# Side-chain substitutions in a minibinder against a Pseudomonas DUF4288 protein

A loop tryptophan marked the binding site on the target, a DUF4288 domain-containing protein from Pseudomonas. Beside it lay a helix bearing valines flanked by charged residues. All structures and binding outcomes reported here were computed, and none was measured.

Target sequence: MKDLNGDERKLWGACFSRIMVRYVFANAPRAEVEFAADSAANAADALILVRRSDLSGGHDRFEQQLWDDYVGEAMIKFSTEVRWKLEDYVVVAGKVSKQADIAIAKYRGVEESALPSFPFGG

Starting 68-residue binder: SLLTKKEIIPILLDLGKRADKLKISKKKYKALKKVYREQLKIAKNTNDDDIALDAAANVIMKILKVTQ

Modelled complex:
């Protein structure tokens, strides 16, 4: 993935490493490790591609963290034994991004009605 | 959007080919094929890129479900 900024590198790395750990157990053959690395890179690349395309959403810093957490976890959950291509991951990330929009809309509704306590870390 | 209908249709066609190679029971394959046919038809008949995206995602999610 070309020209990742600091936030993108952190998100990409977290997604990649969590998928790699899931696939690579003790005694994993080299071919399985190479497959896992390719799949994890595709998932992480798709996550960043969809994140960049969603910039028009006007997310503040907390909203972007909410999006990153939700969509990033979905990418990790989606990674399976099936050999998903980059475009498959982009499709899934795109759909999950719409679901993240629902969560962001709910957050904005709370922020507009009150100044809520900060109930969780971000 | 990141993906247009024109880009999504080839992805769906490729998913159909890959679905034929899955190691799953005939019952699970028939259920998958039914979903695939329905979603491919929706994607081809819509002018909305998001509806086409949802159709492809539904196929992917069904593949995930039948391979678990």
């Amino acid at each position: 993935m070309k020209d990742l900024n600091g936030d993108e590198r952190k998100l990409w790395g977290a997604c990649f490493s969590r998928i790699m750990v899931r696939y690579v157990f003790a005694n994993a053959p080299r071919a399985e490790v190479e497959f896992a690395a390719d799949s994890a890179a595709n998932a992480a690349d798709a996550l960043i591609l969809v994140r960049r395309s969603d910039l028009s959403g006007g997310h503040d810093r907390f909203e972007q963290q909410l999006w990153d957490d939700y969509v990033g976890e979905a990418m990790i959950k989606f990674s399976t034994e099936v050999r998903w291509k980059l475009e498959d991951y982009v499709v899934v990330a795109g759909k999950v991004s719409k679901q993240a929009d629902i969560a962001i809309a709910k957050y904005r509704g709370v922020e507009e009605s009150a100044l809520p306590s900060f109930p969780f870390g971000g | 959007s990141l993906l247009t209908k024109k880009e999504i249709i080839p992805i769906l066609l490729d998913l159909g080919k890959r679905a034929d190679k899955l190691k799953i029971s005939k019952k699970k394959y028939k259920a998958l094929k039914k979903v695939y046919r329905e979603q491919l038809k929706i994607a081809k008949n819509t002018n909305d890129d998001d509806i086409a995206l949802d159709a492809a995602a539904n196929v992917i999610m069904k593949i995930l479900k039948v391979t678990q």

Each round altered the parent sequence, meaning the best binder so far, and was judged against it.

## 1. Pro10Glu and Arg18Lys

In the binder's first helix, Pro10 had no steady contact, while Arg18 formed a salt bridge with target Asp88, lay against Lys85 and hydrogen-bonded to the Arg83 backbone. Relative to the parent sequence, the pair was predicted to bind far worse. No reliable pose emerged. Lysine kept the charge but may have lacked arginine's reach, although Glu10 could also have been responsible.

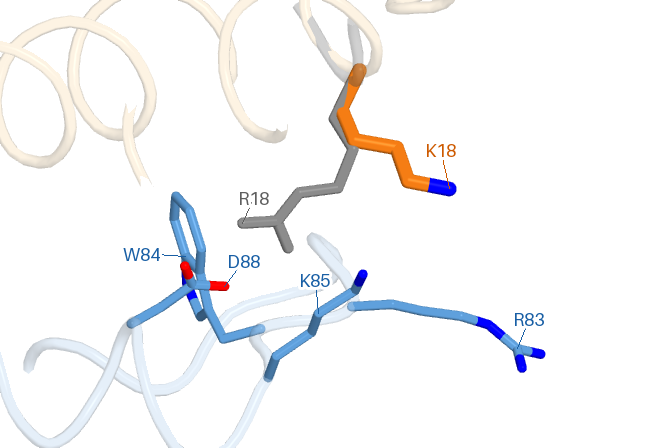
Arg18Lys is overlaid on the parent pose near target Arg83, Lys85 and Asp88, with the old side chain gray, the new one orange and target residues blue. In every panel, a dashed line is a polar contact in that particular model; the description keeps to bonds found in a majority of the models.

## 2. Asp14Ser and Leu53Tyr

Binder Asp14 paired with target Lys85, and Leu53, in the third helix, rested on target Val91 and Gly94. The variant's predicted engagement with the target faded sharply, leaving its position uncertain. Either the lost charge pair or a bulky ring against the target helix could have explained this.

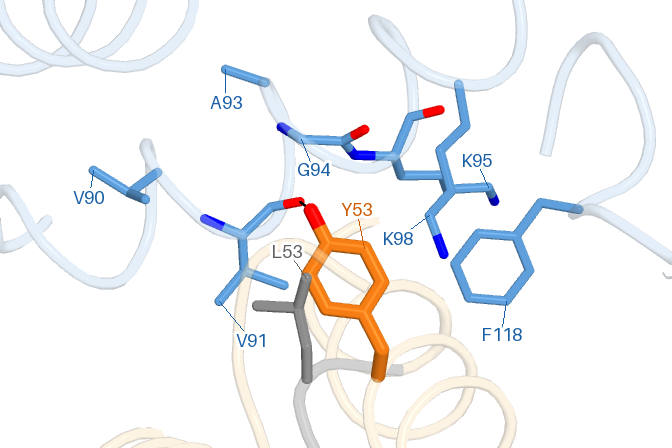
Leu53Tyr is shown with target Val91, Gly94, Lys95 and Lys98.

## 3. Asp54Ser and Ile63Phe

On the binder's third helix, Asp54 formed salt bridges with target Lys95 and Lys98, and Ile63 leaned on target Trp84. Modelled recognition of the target was much poorer, with no dependable complex. Serine could not offset the lysines' charge, and phenylalanine may have crowded the tryptophan, but the effects were not separated.

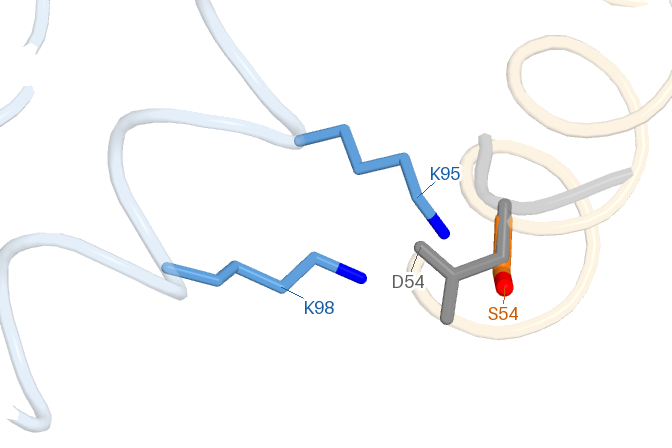
Asp54Ser is overlaid on the parent pose beside target Lys95 and Lys98.

## 4. Leu15Arg and Leu53Trp

Binder Leu15 only grazed target Trp84 and Asp88, while Leu53 covered target Val91 and Gly94. With these substitutions, the binder's predicted hold loosened greatly, and it could not be placed with confidence. Tryptophan may have been too large there, or arginine unwelcome at the interface edge.

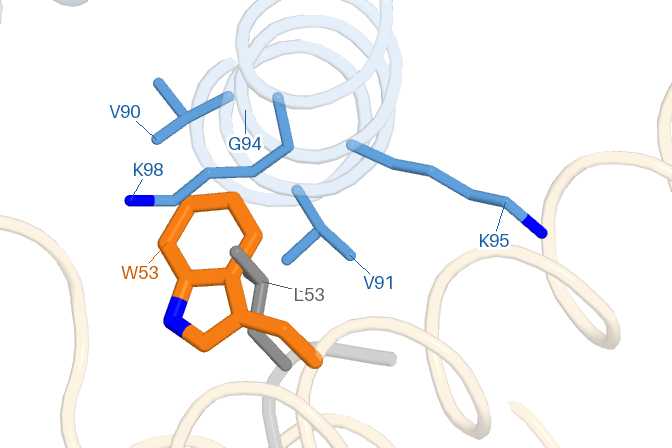
Leu53Trp is shown with target Val90, Val91, Gly94 and Lys98.

## 5. Arg18Met and Ala56Gly

Binder Arg18 supplied the salt bridge to target Asp88, and Ala56 set its methyl group against target Val91. This pair was expected to bind far worse than the parent sequence, and no trustworthy pose resulted. Methionine removed the charge, while glycine removed the methyl and tends to destabilize helices, so either might have contributed.

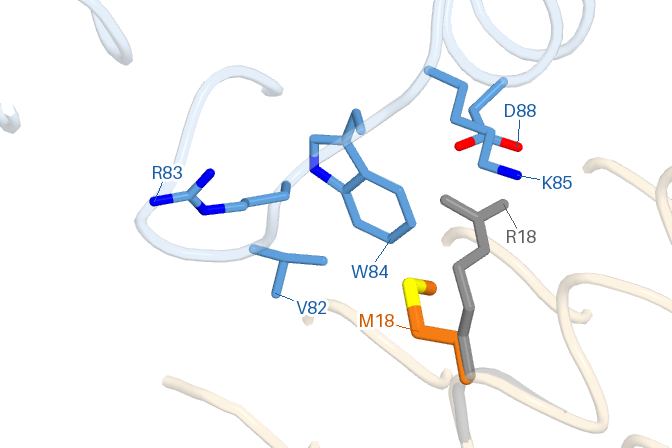
Arg18Met is overlaid on the parent pose near target Arg83, Lys85 and Asp88.

## 6. Leu3Tyr

Leu3, in the binder's N-terminal loop, lay against target Val90. The Leu3Tyr variant's computed engagement fell steeply, and no clear binding mode remained. As the only change, it suggested that this nonpolar spot suited a compact aliphatic side chain better than a long, hydroxyl-tipped ring.

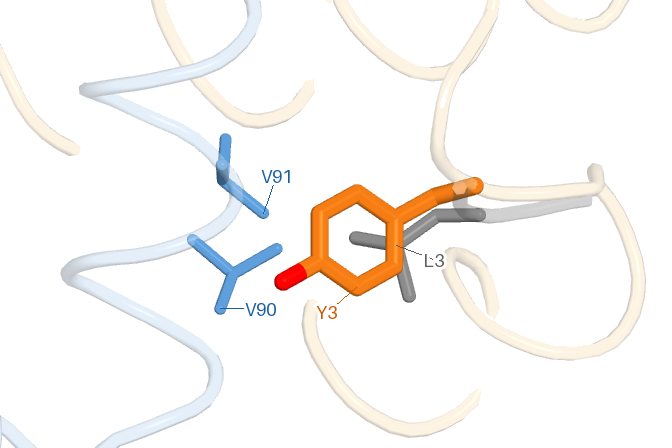
Leu3Tyr is overlaid on the parent pose beside target Val90 and Val91.

## 7. Ile60Trp

Binder Ile60 sat at the center of the interface, among target Phe78, Trp84, Asp88, Val91 and Val92. In the Ile60Trp variant, predicted recognition was far poorer, and the placement was unreliable. The enclosed pocket probably had no room for an indole ring.

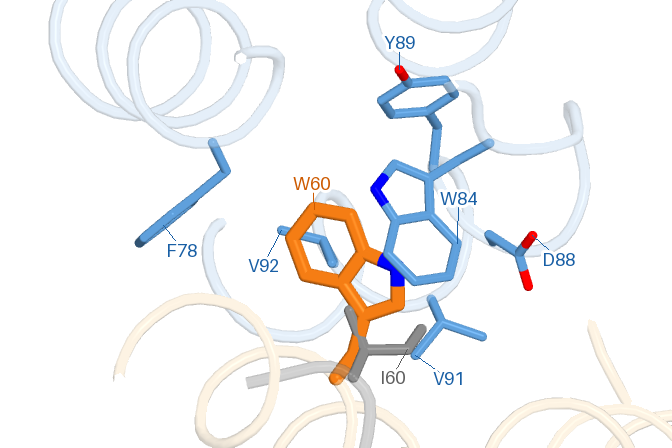
Ile60Trp is shown among target Phe78, Trp84, Asp88, Val91 and Val92.

## 8. Leu2Asn and Leu15Phe

Binder Leu2 nestled against target Leu49, Val50, Ser53 and Val90, while Leu15 brushed target Trp84 and Asp88. The modelled hold loosened severely, with no convincing pose. Polar asparagine seemed ill suited to a largely hydrophobic patch, though added bulk at position 15 may also have interfered.

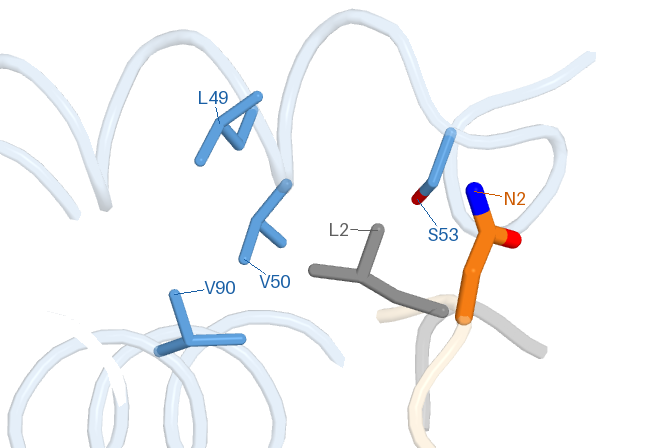
Leu2Asn is shown with target Leu49, Val50, Ser53 and Val90.

## 9. Asp49Lys and Leu64Gln

In the binder's third helix, Asp49 made no steady contact and Leu64 rested on target Thr80. Relative to the parent sequence, the pair was predicted to bind better, and both substitutions were carried forward.

Gln64 lay against target Phe78 and Thr80 and hydrogen-bonded to Thr80, Trp84 and the Phe78 backbone. Lys49 stayed out of steady contact. Elsewhere, binder Met61 reached target Lys95, and Leu2 left target Val50. An amide satisfying the loop's polar groups was the likelier explanation, but neither substitution was tested alone.

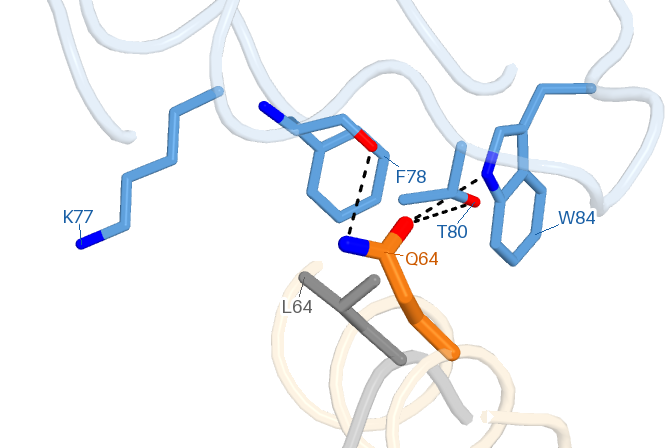
Leu64Gln is shown with target Phe78, Thr80 and Trp84.

## 10. Asp54His and Ile60Val

In the new parent sequence, Asp54 only skimmed target Lys95 and Lys98, while Ile60 still filled the pocket beside target Trp84. The variant's predicted engagement faded drastically, and its pose was unresolved. Valine may have underfilled the pocket, and histidine gave up the negative charge near the lysines.

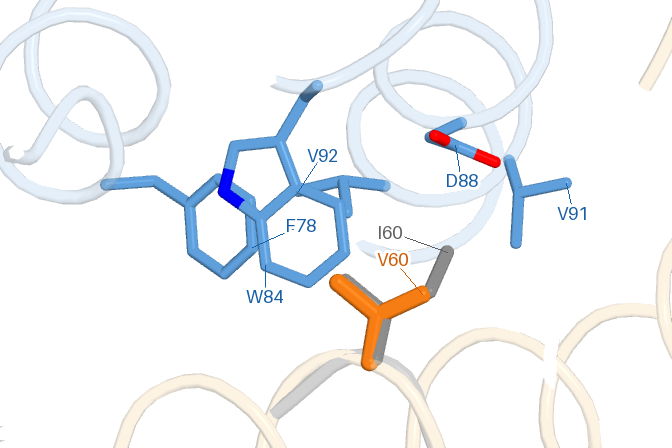
Ile60Val is overlaid on the parent pose among target Phe78, Trp84, Val91 and Val92.

## 11. Ala56Glu and Ala57Leu

These adjacent binder alanines touched target Val91 and Lys95, respectively. Computed recognition was much poorer after their replacement, and no credible complex formed. Glutamate may have pressed a charge against the valine, near the target's acidic Glu87 and Asp88. Leucine's share was unknown.

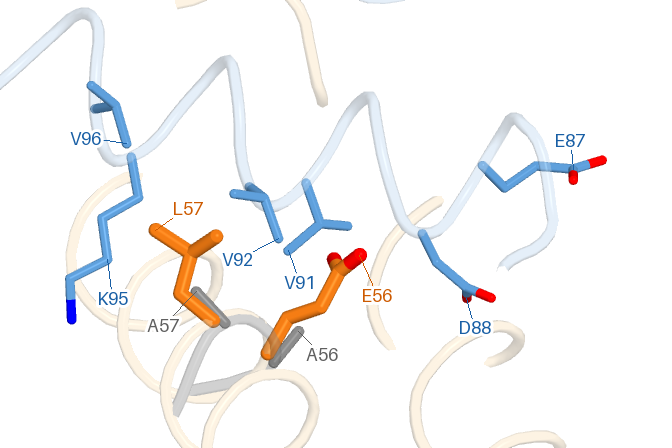
Ala56Glu and Ala57Leu are overlaid on the parent pose near target Glu87, Asp88, Val91 and Lys95.

## 12. Arg18Ser and Asp50Gly

Binder Arg18 paired with target Asp88, and Asp50 lay against target Lys98, hydrogen-bonding through its backbone. The expected hold on the target loosened greatly, and the binder had no assured position. Losing charge complementarity at either site was a plausible cause. Every Arg18 replacement had fared badly, but always alongside another change.

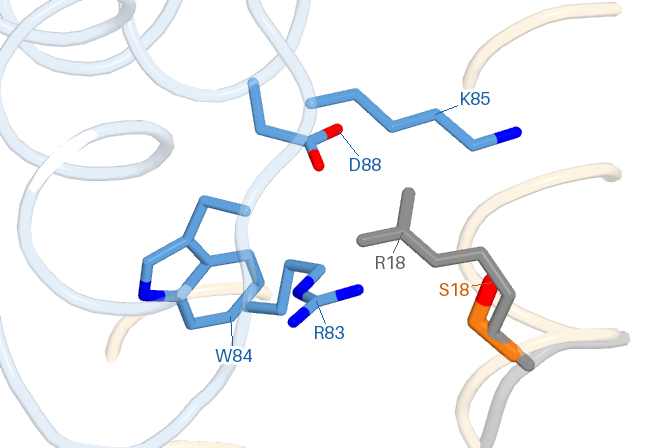
Arg18Ser is overlaid on the parent pose near target Lys85 and Asp88.

## 13. Tyr29Arg

Tyr29, in the binder's second helix, had no steady target contact. Tyr29Arg was predicted to bind about as well as the parent sequence and was not retained. Arginine likewise made no lasting contact, consistent with a position outside the interface, and binder Met61 slipped off target Lys95 without evident cost.

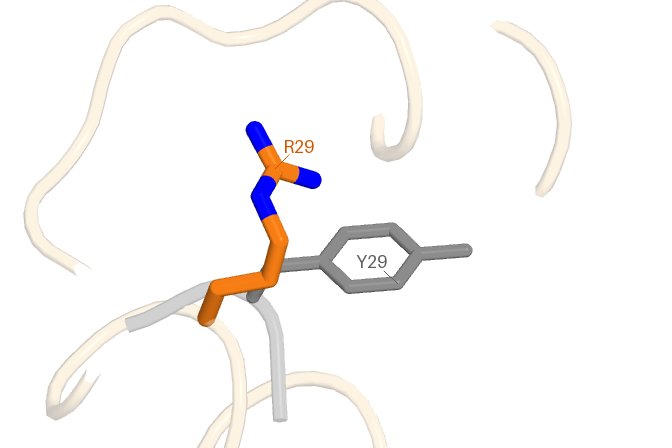
Tyr29Arg is shown with no target residue near enough to draw.

## 14. Leu2Phe and Leu53Phe

Binder Leu2 touched target Leu49, Ser53 and Val90, and Leu53 touched target Val91 and Gly94. The variant's modelled engagement with the target faded.

Phe2 exchanged target Leu49 for Val50, and Phe53 extended its contacts to target Lys95 and Lys98. However, binder Gln64 lost its hydrogen bond to target Trp84, binder Asn58 and Met61 lost their contacts with target Lys95, and binder Asp14 approached the like-charged target Glu87. One or both rings may have nudged the binder out of its fit.

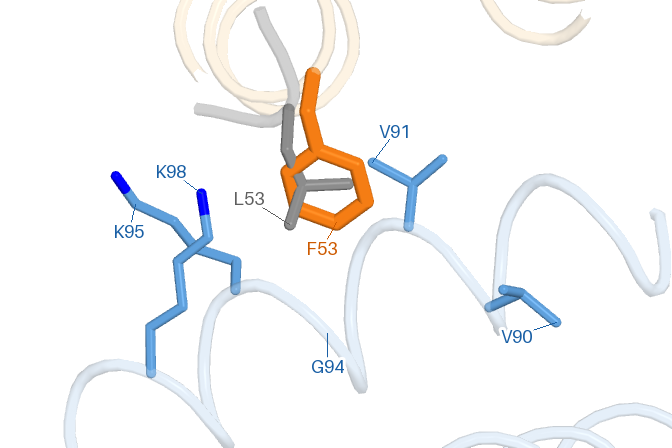
Leu53Phe is shown with target Val91, Gly94, Lys95 and Lys98.

## 15. Asp54Tyr

Binder Asp54 made only slight contact with target Lys95 and Lys98. In the Asp54Tyr variant, predicted recognition was far poorer, without a reliable pose. All replacements tried here had removed the negative charge, suggesting that attraction to the lysines mattered even without close contact, though tyrosine's bulk may have added to the loss.

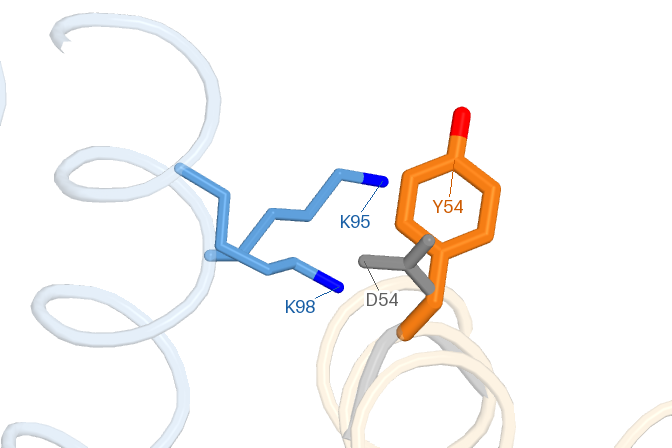
Asp54Tyr is overlaid on the parent pose beside target Lys95 and Lys98.

## 16. Ala57Phe

Binder Ala57 touched only target Lys95. With Ala57Phe, the binder's predicted hold tightened, and the substitution was carried forward.

The ring lay against both target Val92 and Lys95, probably covering nonpolar surface that alanine could not reach. Binder Leu2 moved from target Leu49 to Val50. As in round 14, binder Asn58 and Met61 let go of target Lys95 and binder Asp14 neared target Glu87, so those shifts alone were unlikely to explain that earlier decline. The result also hinted that Glu56 was the larger problem in round 11.

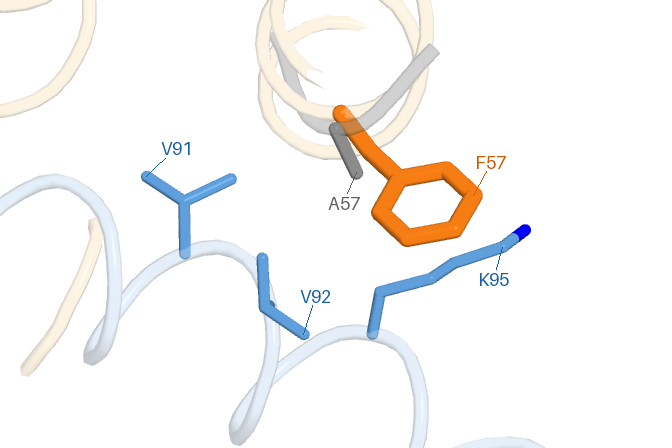
Ala57Phe is shown with target Val91, Val92 and Lys95.

## 17. Ala56Gln

Binder Ala56 sat against target Val91. Relative to the parent sequence, Ala56Gln was predicted to bind far worse and was discarded.

Glutamine still touched that valine, but binder Leu3 lost target Val90 and Val91, and binder Ile11 also lost Val91. The longer side chain may have wedged these surfaces apart. Together with the glycine and glutamate variants, this suggested a space sized for a methyl group.

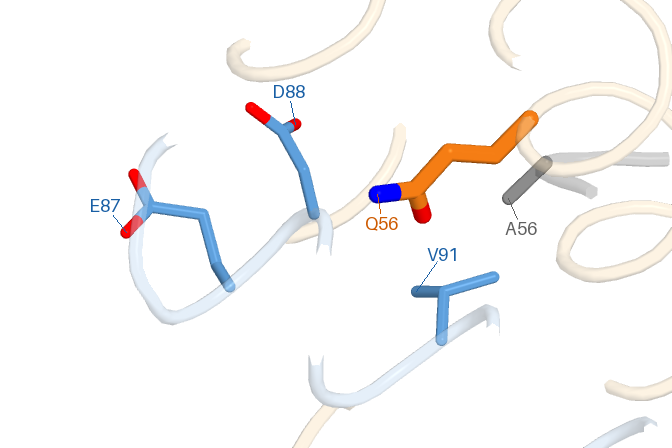
Ala56Gln is shown with target Glu87, Asp88 and Val91.

## What the predictions favored

The best design, from round 16, carried Asp49Lys, Ala57Phe and Leu64Gln. It was predicted to bind far better than the starting binder, with a confidently modelled interface.

Final sequence: SLLTKKEIIPILLDLGKRADKLKISKKKYKALKKVYREQLKIAKNTNDKDIALDAAFNVIMKIQKVTQ

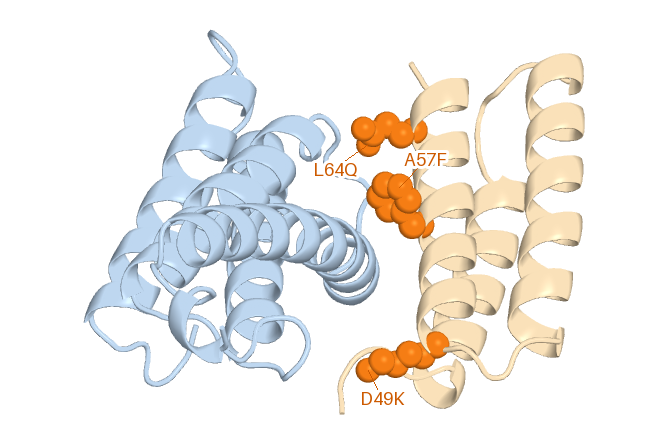
The final complex is shown with the target pale blue, the binder pale orange and the side chains that differ from the start as orange spheres.

The predictions favored a closely fitted hydrophobic center: binder Ile60 in the pocket beside target Phe78 and Trp84, a small Ala56 against target Val91, and an aromatic ring at binder position 57 over target Val92 and Lys95. Aliphatic residues at binder positions 2, 3, 11 and 53 covered target Val90 and Val91, and Ile63 rested on target Trp84.

Around this center, the favored design matched the target's polar groups. Binder Gln64 hydrogen-bonded to target Trp84 and the Phe78 backbone, Arg18 paired with target Asp88, and Asp14 with target Lys85. Binder Asp54 formed salt bridges with target Lys95 and Lys98, and Asp50 with the latter.

Single substitutions argued against tyrosine at binder positions 3 and 54, glutamine at 56 and tryptophan at 60. Paired substitutions argued more tentatively against rings at 53, replacing Leu2 or Arg18, and removing the interface aspartates.